Client: The target is a YkgJ family cysteine cluster protein from Armatimonadota, possibly just one domain of it: MPTLLPTTDSSDDATRAQWRRFIEEREALTKTMHLSVCNGCDGCGIRCTAGIFVTRDEYQSVQSYLATLPSSETGRVLSQNKTVPWPGAEDSGATVRLCQFRDTENNNCFVYPARPTVCRLMGQTTWLPCPIEAVPEYAENAPAVWNQYRRFERKTWEEWEMGQSSDQVTAAQSPTRSPLP

The starting design is a 69-residue minibinder: MDELEKKVKELVEYYYKEKGIYYLDPDHIPFKQYIMDELYKEFDDLDDEETQDRIHKLVKKYVKKLKEQ

Computed backbone of the complex, before any changes:
Amino acid sequence: MPTLLPTTDSSDDATRAQWRRFIEEREALTKTMHLSVCNGCDGCGIRCTAGIFVTRDEYQSVQSYLATLPSSETGRVLSQNKTVPWPGAEDSGATVRLCQFRDTENNNCFVYPARPTVCRLMGQTTWLPCPIEAVPEYAENAPAVWNQYRRFERKTWEEWEMGQSSDQVTAAQSPTRSPLP
Amino acid sequence: MDELEKKVKELVEYYYKEKGIYYLDPDHIPFKQYIMDELYKEFDDLDDEETQDRIHKLVKKYVKKLKEQ
Repeated sequence: MPTLLPTTDSSDDATRAQWRRFIEEREALTKTMHLSVCNGCDGCGIRCTAGIFVTRDEYQSVQSYLATLPSSETGRVLSQNKTVPWPGAEDSGATVRLCQFRDTENNNCFVYPARPTVCRLMGQTTWLPCPIEAVPEYAENAPAVWNQYRRFERKTWEEWEMGQSSDQVTAAQSPTRSPLP
Repeated sequence: MDELEKKVKELVEYYYKEKGIYYLDPDHIPFKQYIMDELYKEFDDLDDEETQDRIHKLVKKYVKKLKEQ
């Protein structure tokens, strides 16, 4: 069955076509990665802090994945306290806010199969390398994949959930990002 | 110091001003996402591994300098 194209917003049609082509390139990159060393590893889990920017399609993919999970498990993970002491500076009172999908009881990403692109690149490129050096060889084309990815409109999770294009966000940020997450 | 290094220094110092010292972790996704997004606005030809490695090392350099103040 052919997929019907959206008929209500032609700019979204072009963007979704670009996103589908991007996903093909990201999938090709993934095949070159040494992902087996990350199976069961939590060596970079504390680096998963709140404030990443994701595309609309990534937001929707995570929402679709969450819909396949028991709502009680989603509730358990989302209700966890995400403000934890900063590692190595615990006596200072400094804290870090972890990603909402970090499961602090099981020490994993609750939405791992649906991770946004930047999360898939973590540990796999020379720019964003594995912090414990467990990855033996970094993916060569990862910089070019990032350069394509950055051109998509990206917002924080909270911004996509509000469904709003605020004057500050819309006017100042197309095609650029907010200064800081 | 070349223009790439000057810009990395500027971006790291700006992020420090806005977020404080503990958020300056070269391995944290939001920080590195900010750095890369801003660099691609000003520079062409960042896609090779040698340049990407240099950017990472420059970020570490200027984070270390700020933490040592």

Where does it sit?

Consultant: Its second helix lies along target I52, V118, W127 and W146. The preceding loop reaches target R47 and W86, the third helix meets W127 and P143, and the first touches L180. All structures and binding effects here are computed, not measured. Each step is compared with the parent, the best design so far.

Client: Is Y14M/K32Y predicted to bind more strongly?

Consultant: No, it appears to bind more weakly. In the first helix, M14 loses tyrosine's contact with target L180. In the second, Y32 adds packing on target W146 but gives up lysine's hydrogen bond to the W127 backbone. Either loss could be responsible.

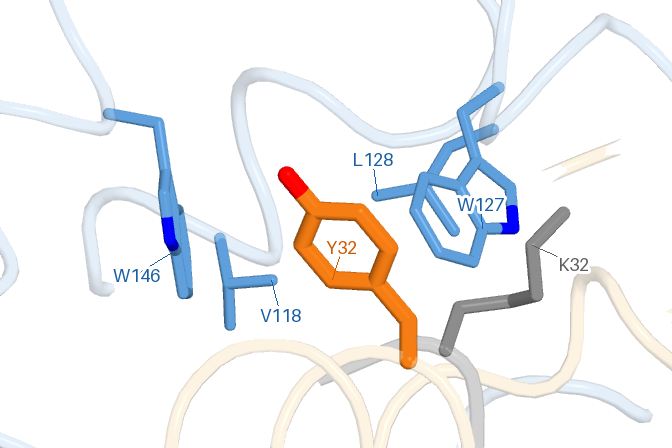
K32Y near target W127, L128 and W146, with the old side chain gray, the new one orange and target residues blue. Only one of the repeated predictions is pictured each time, with dashes for its possible hydrogen bonds; the discussion ignores those that don't recur across predictions.

Client: Gain, loss or no change from D25E/Q52R?

Consultant: A predicted loss. In the loop, E25 keeps the charge, but the longer side chain rests on target W86 and the salt bridge to R47 disappears. In the third helix, R52 adds contact with target W146 and a hydrogen bond to the P143 backbone, without rescuing the pair.

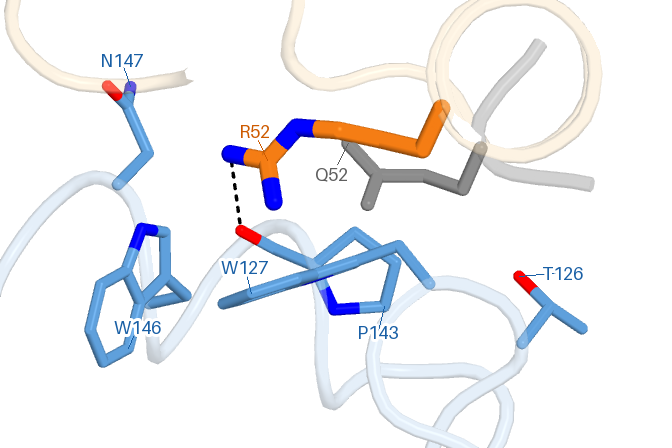
Q52R with target W127, P143 and W146.

Client: How does binding shift, if at all, with Y23N/H56E?

Consultant: It shifts downward in the prediction. Loop residue N23 only grazes target W86, where tyrosine packs. In the third helix, E56 loses histidine's packing on target W127 and P129 and its hydrogen bond to the W127 backbone. Both positions trade a ring for a polar group with less packing surface.

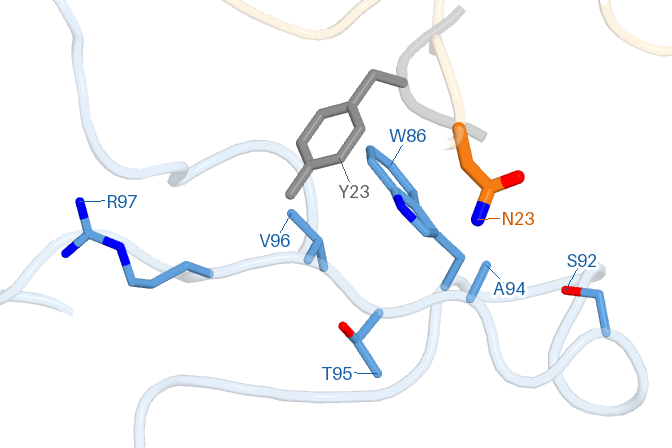
Y23N near target W86, V96 and R97.

Client: What does D25P/Q33L do?

Consultant: Decline, as modelled. Proline has no charge to pair with target R47. In the second helix, L33 packs against target V118, W127 and W146, but cannot replace glutamine's hydrogen bond to the F53 backbone.

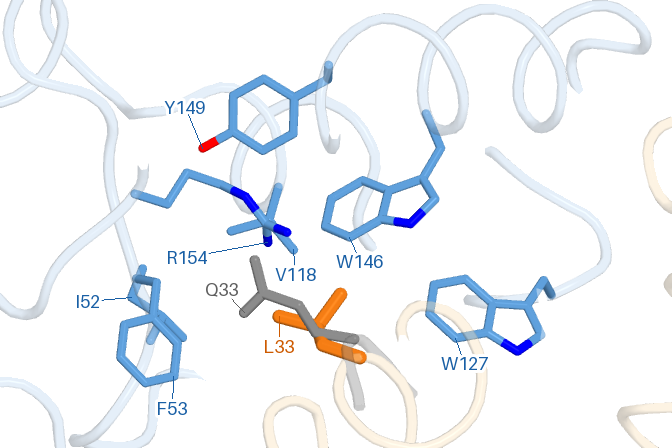
Q33L among target F53, V118, W127 and W146.

Client: Is Q33I/Y34W expected to bind more strongly?

Consultant: No, it appears weaker. I33 also forfeits the bond to target F53. W34 extends from target L180 to neighboring tail residues, while binder D27 loses its salt bridge to target R47. Both hydrophobic replacements at 33 accompany a decline, suggesting that the polar bond matters, though neither comes alone.

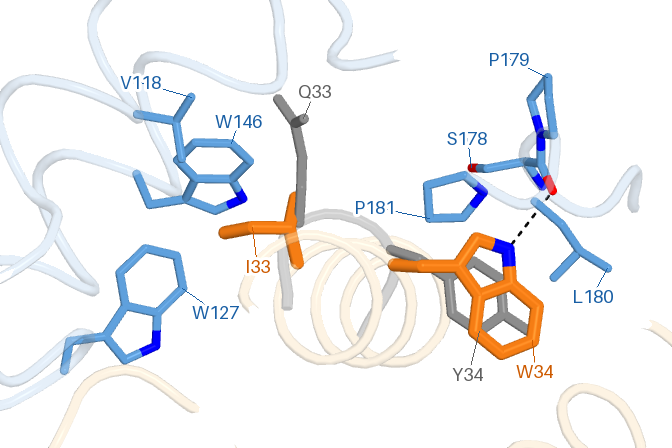
Q33I/Y34W with target V118, W127, W146, S178 and L180.

Client: Gain, loss or no change from D27Y/E49Q?

Consultant: A large predicted gain, and this becomes the parent. In the loop, Y27 gives up the salt bridge to target R47 but lays its ring across R47, P129, C130 and P131. In the third helix, Q49 removes a negative charge near target E140 and hydrogen-bonds to the A139 and E140 backbones. Broader packing and relieved repulsion probably help, but their shares are unknown.

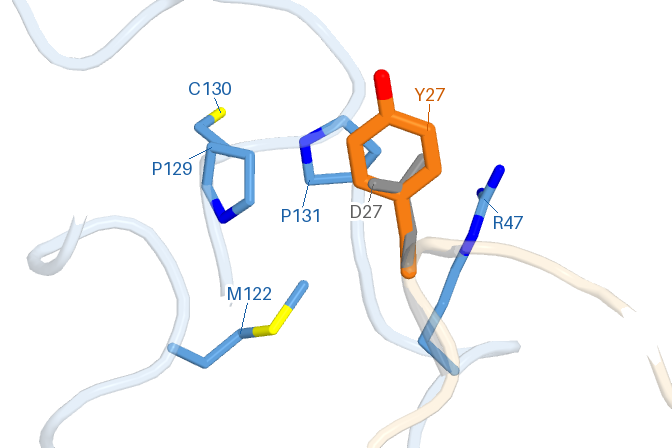
D27Y with target R47, P129, C130 and P131.

Client: Does binding shift with E10K/Y23N?

Consultant: It doesn't shift appreciably in the model, so the parent stays. In the first helix, K10 loses the parent's salt bridge to target R177, and N23 loses tyrosine's packing on target V96. Neither contact seems essential here.

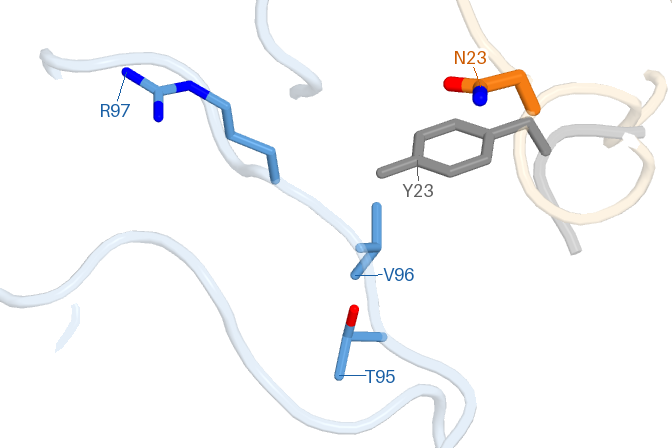
Y23N beside target T95, V96 and R97.

Client: A verdict on D37P/D47A?

Consultant: Decline, and a large one, as predicted. The variant has no reliable placement on the target, so its contacts are uncertain. In the parent, D37 pairs with target R154 and loop residue D47 hydrogen-bonds to target N147. Neither replacement can do that, and proline may also disrupt the second helix.

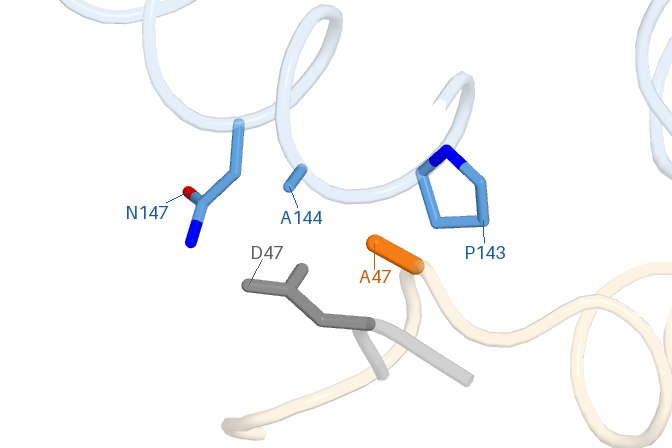
D47A laid onto the parent's pose, near target P143, A144 and N147.

Client: Is Y27F/D37N predicted to bind more strongly?

Consultant: No, it appears to bind more weakly. F27 touches the same target residues as tyrosine, while N37 turns the salt bridge with target R154 into a neutral hydrogen bond. The lost charge is a plausible cause, but the missing hydroxyl could matter too.

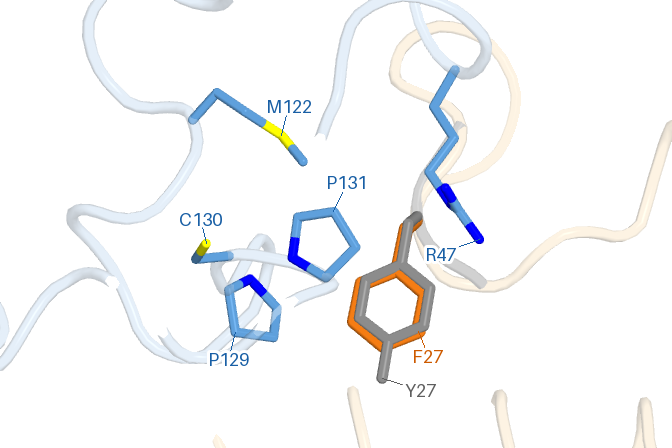
Y27F with target R47, P129, C130 and P131.

Client: Gain, loss or no change from Y23M/I29A?

Consultant: A computed loss. M23 makes no lasting target contact. Early in the second helix, I29 fills a hydrophobic patch of target I52, V118, M122 and L128, which alanine hardly reaches. Since losing the contact at 23 is tolerated in E10K/Y23N, the underfilled patch is the likelier cause.

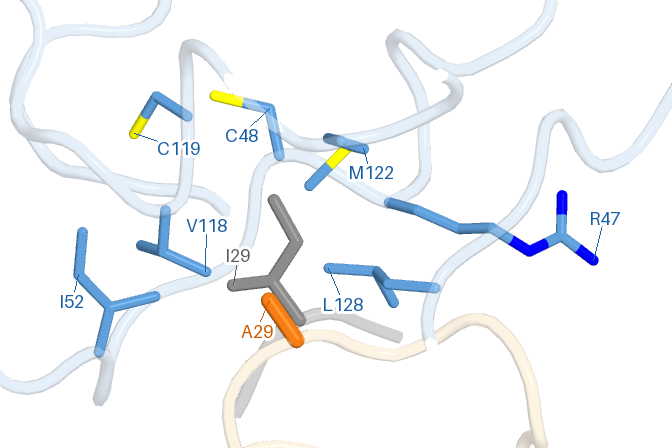
I29A among target I52, V118, M122 and L128.

Client: Which way does binding move, if at all, with Y14F/K32I?

Consultant: Sharply downward, in the prediction. F14 still packs on target L180. I32 stays against target W127 but loses both the hydrogen bond to its backbone and the contact with L128. That points toward position 32, without isolating it.

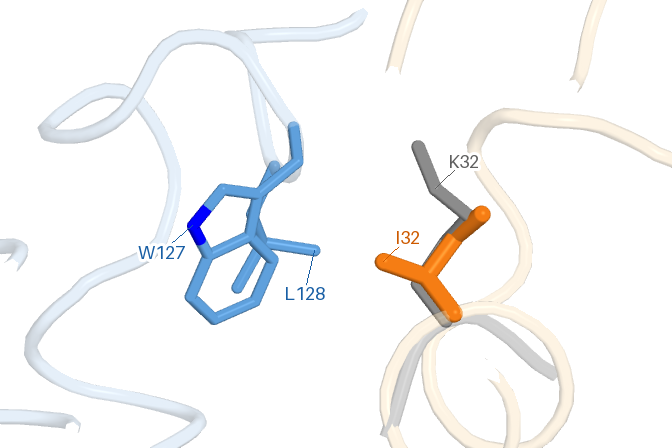
K32I beside target W127 and L128.

Client: What is the effect of E18Y/Q52E?

Consultant: None to speak of is predicted, and the parent stays. In the first helix, Y18 loses contact with target L180. E52 keeps its packing on target W127 and P143 and adds hydrogen bonds to T125 and T126. The effects may cancel, or both may be small.

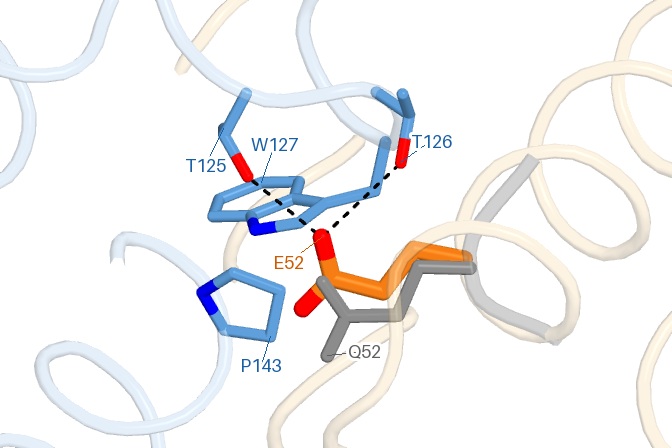
Q52E with target T125, T126, W127 and P143.

Client: Is Y23S/K32F expected to bind more strongly?

Consultant: No, it appears to bind far more weakly. S23 leaves target V96 and only brushes W86. F32 keeps the packing on target W127 and L128 but cannot bond to the W127 backbone. Every replacement of K32 so far loses that bond and accompanies a decline, so lysine's amino group probably matters.

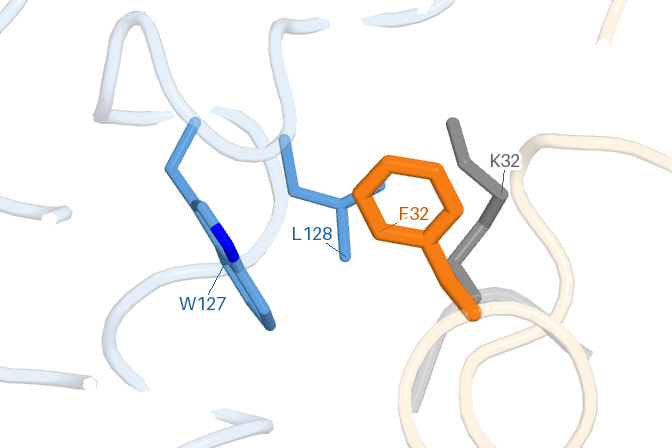
K32F beside target W127 and L128.

Client: Gain, loss or no change from Y22Q/D53A?

Consultant: A predicted gain, and both substitutions carry forward. Loop residue Q22 keeps target W86 and A94, exchanging A89 for V96. Nearby, binder I21 now packs on target W86, and binder Y23 bonds to the target R97 backbone. In the third helix, A53 keeps aspartate's contacts with target T126. The loop may be better seated, though removing the charge at 53 could also contribute.

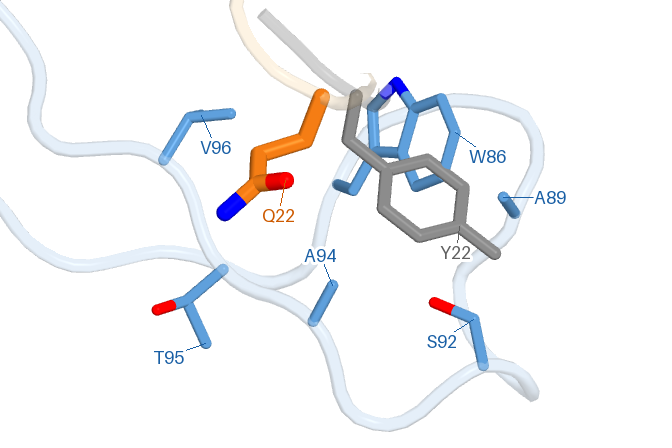
Y22Q near target W86, A89, A94 and V96.

Client: How does binding shift, if at all, with H28S/P30A?

Consultant: It shifts upward in the model, making this the parent. In the loop, S28 replaces histidine's packing on target R47 and T49 with a hydrogen bond to T49. In the second helix, A30 only skims target G51 and I52, where proline packs. Smaller side chains may let this turn settle, but the contacts do not fully explain the gain.

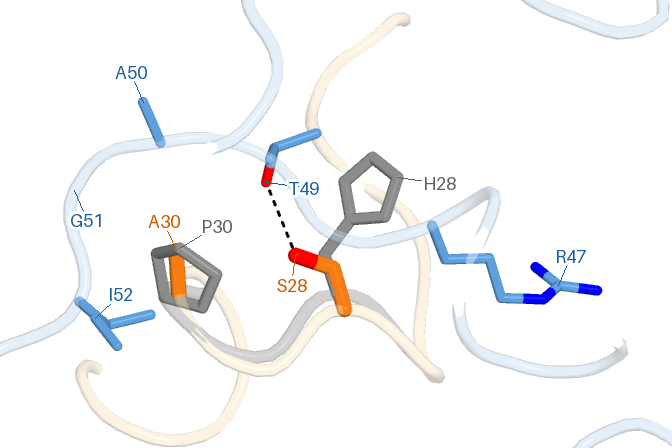
H28S/P30A with target R47, T49, G51 and I52.

Client: Which design is best overall?

Consultant: The one combining D27Y/E49Q, Y22Q/D53A and H28S/P30A. It is predicted to bind far better than the start, with a confidently modelled interface.

Its sequence is: MDELEKKVKELVEYYYKEKGIQYLDPYSIAFKQYIMDELYKEFDDLDDQETQARIHKLVKKYVKKLKEQ

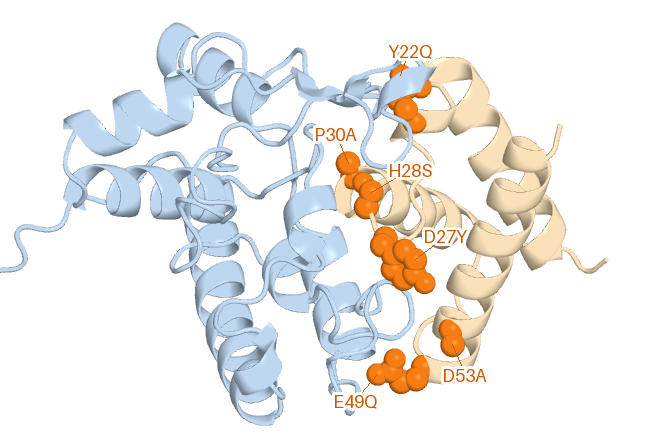
The final complex, with the target pale blue, the binder pale orange and side chains that differ from the start as orange spheres.

Client: What does this target want from a binder?

Consultant: The predictions favor a second helix that combines hydrophobic packing with well-placed polar groups. That means a bulky hydrophobic residue at 29 for target I52, V118, M122 and L128, lysine at 32 for the W127 backbone, glutamine at 33 for the F53 backbone, and aspartate at 37 for R154.

In the preceding loop, they favor glutamine at 22 near target W86, aspartate at 25 for R47, tyrosine at 27 across P129 to P131, and serine at 28 for T49, with alanine nearby at 30. Farther along, they favor aspartate at 47 for target N147, neutral glutamine at 49 near E140, alanine at 53 against T126, and histidine at 56 against W127. Binder positions 10, 18 and 23 look more tolerant.

Because the substitutions come in pairs, each preference is an inference. The predictions argue against shrinking binder I29, putting proline or a neutral residue at 37, placing negative charge beside target E140, and trading the hydrogen bonds at 32 and 33 for hydrophobic bulk.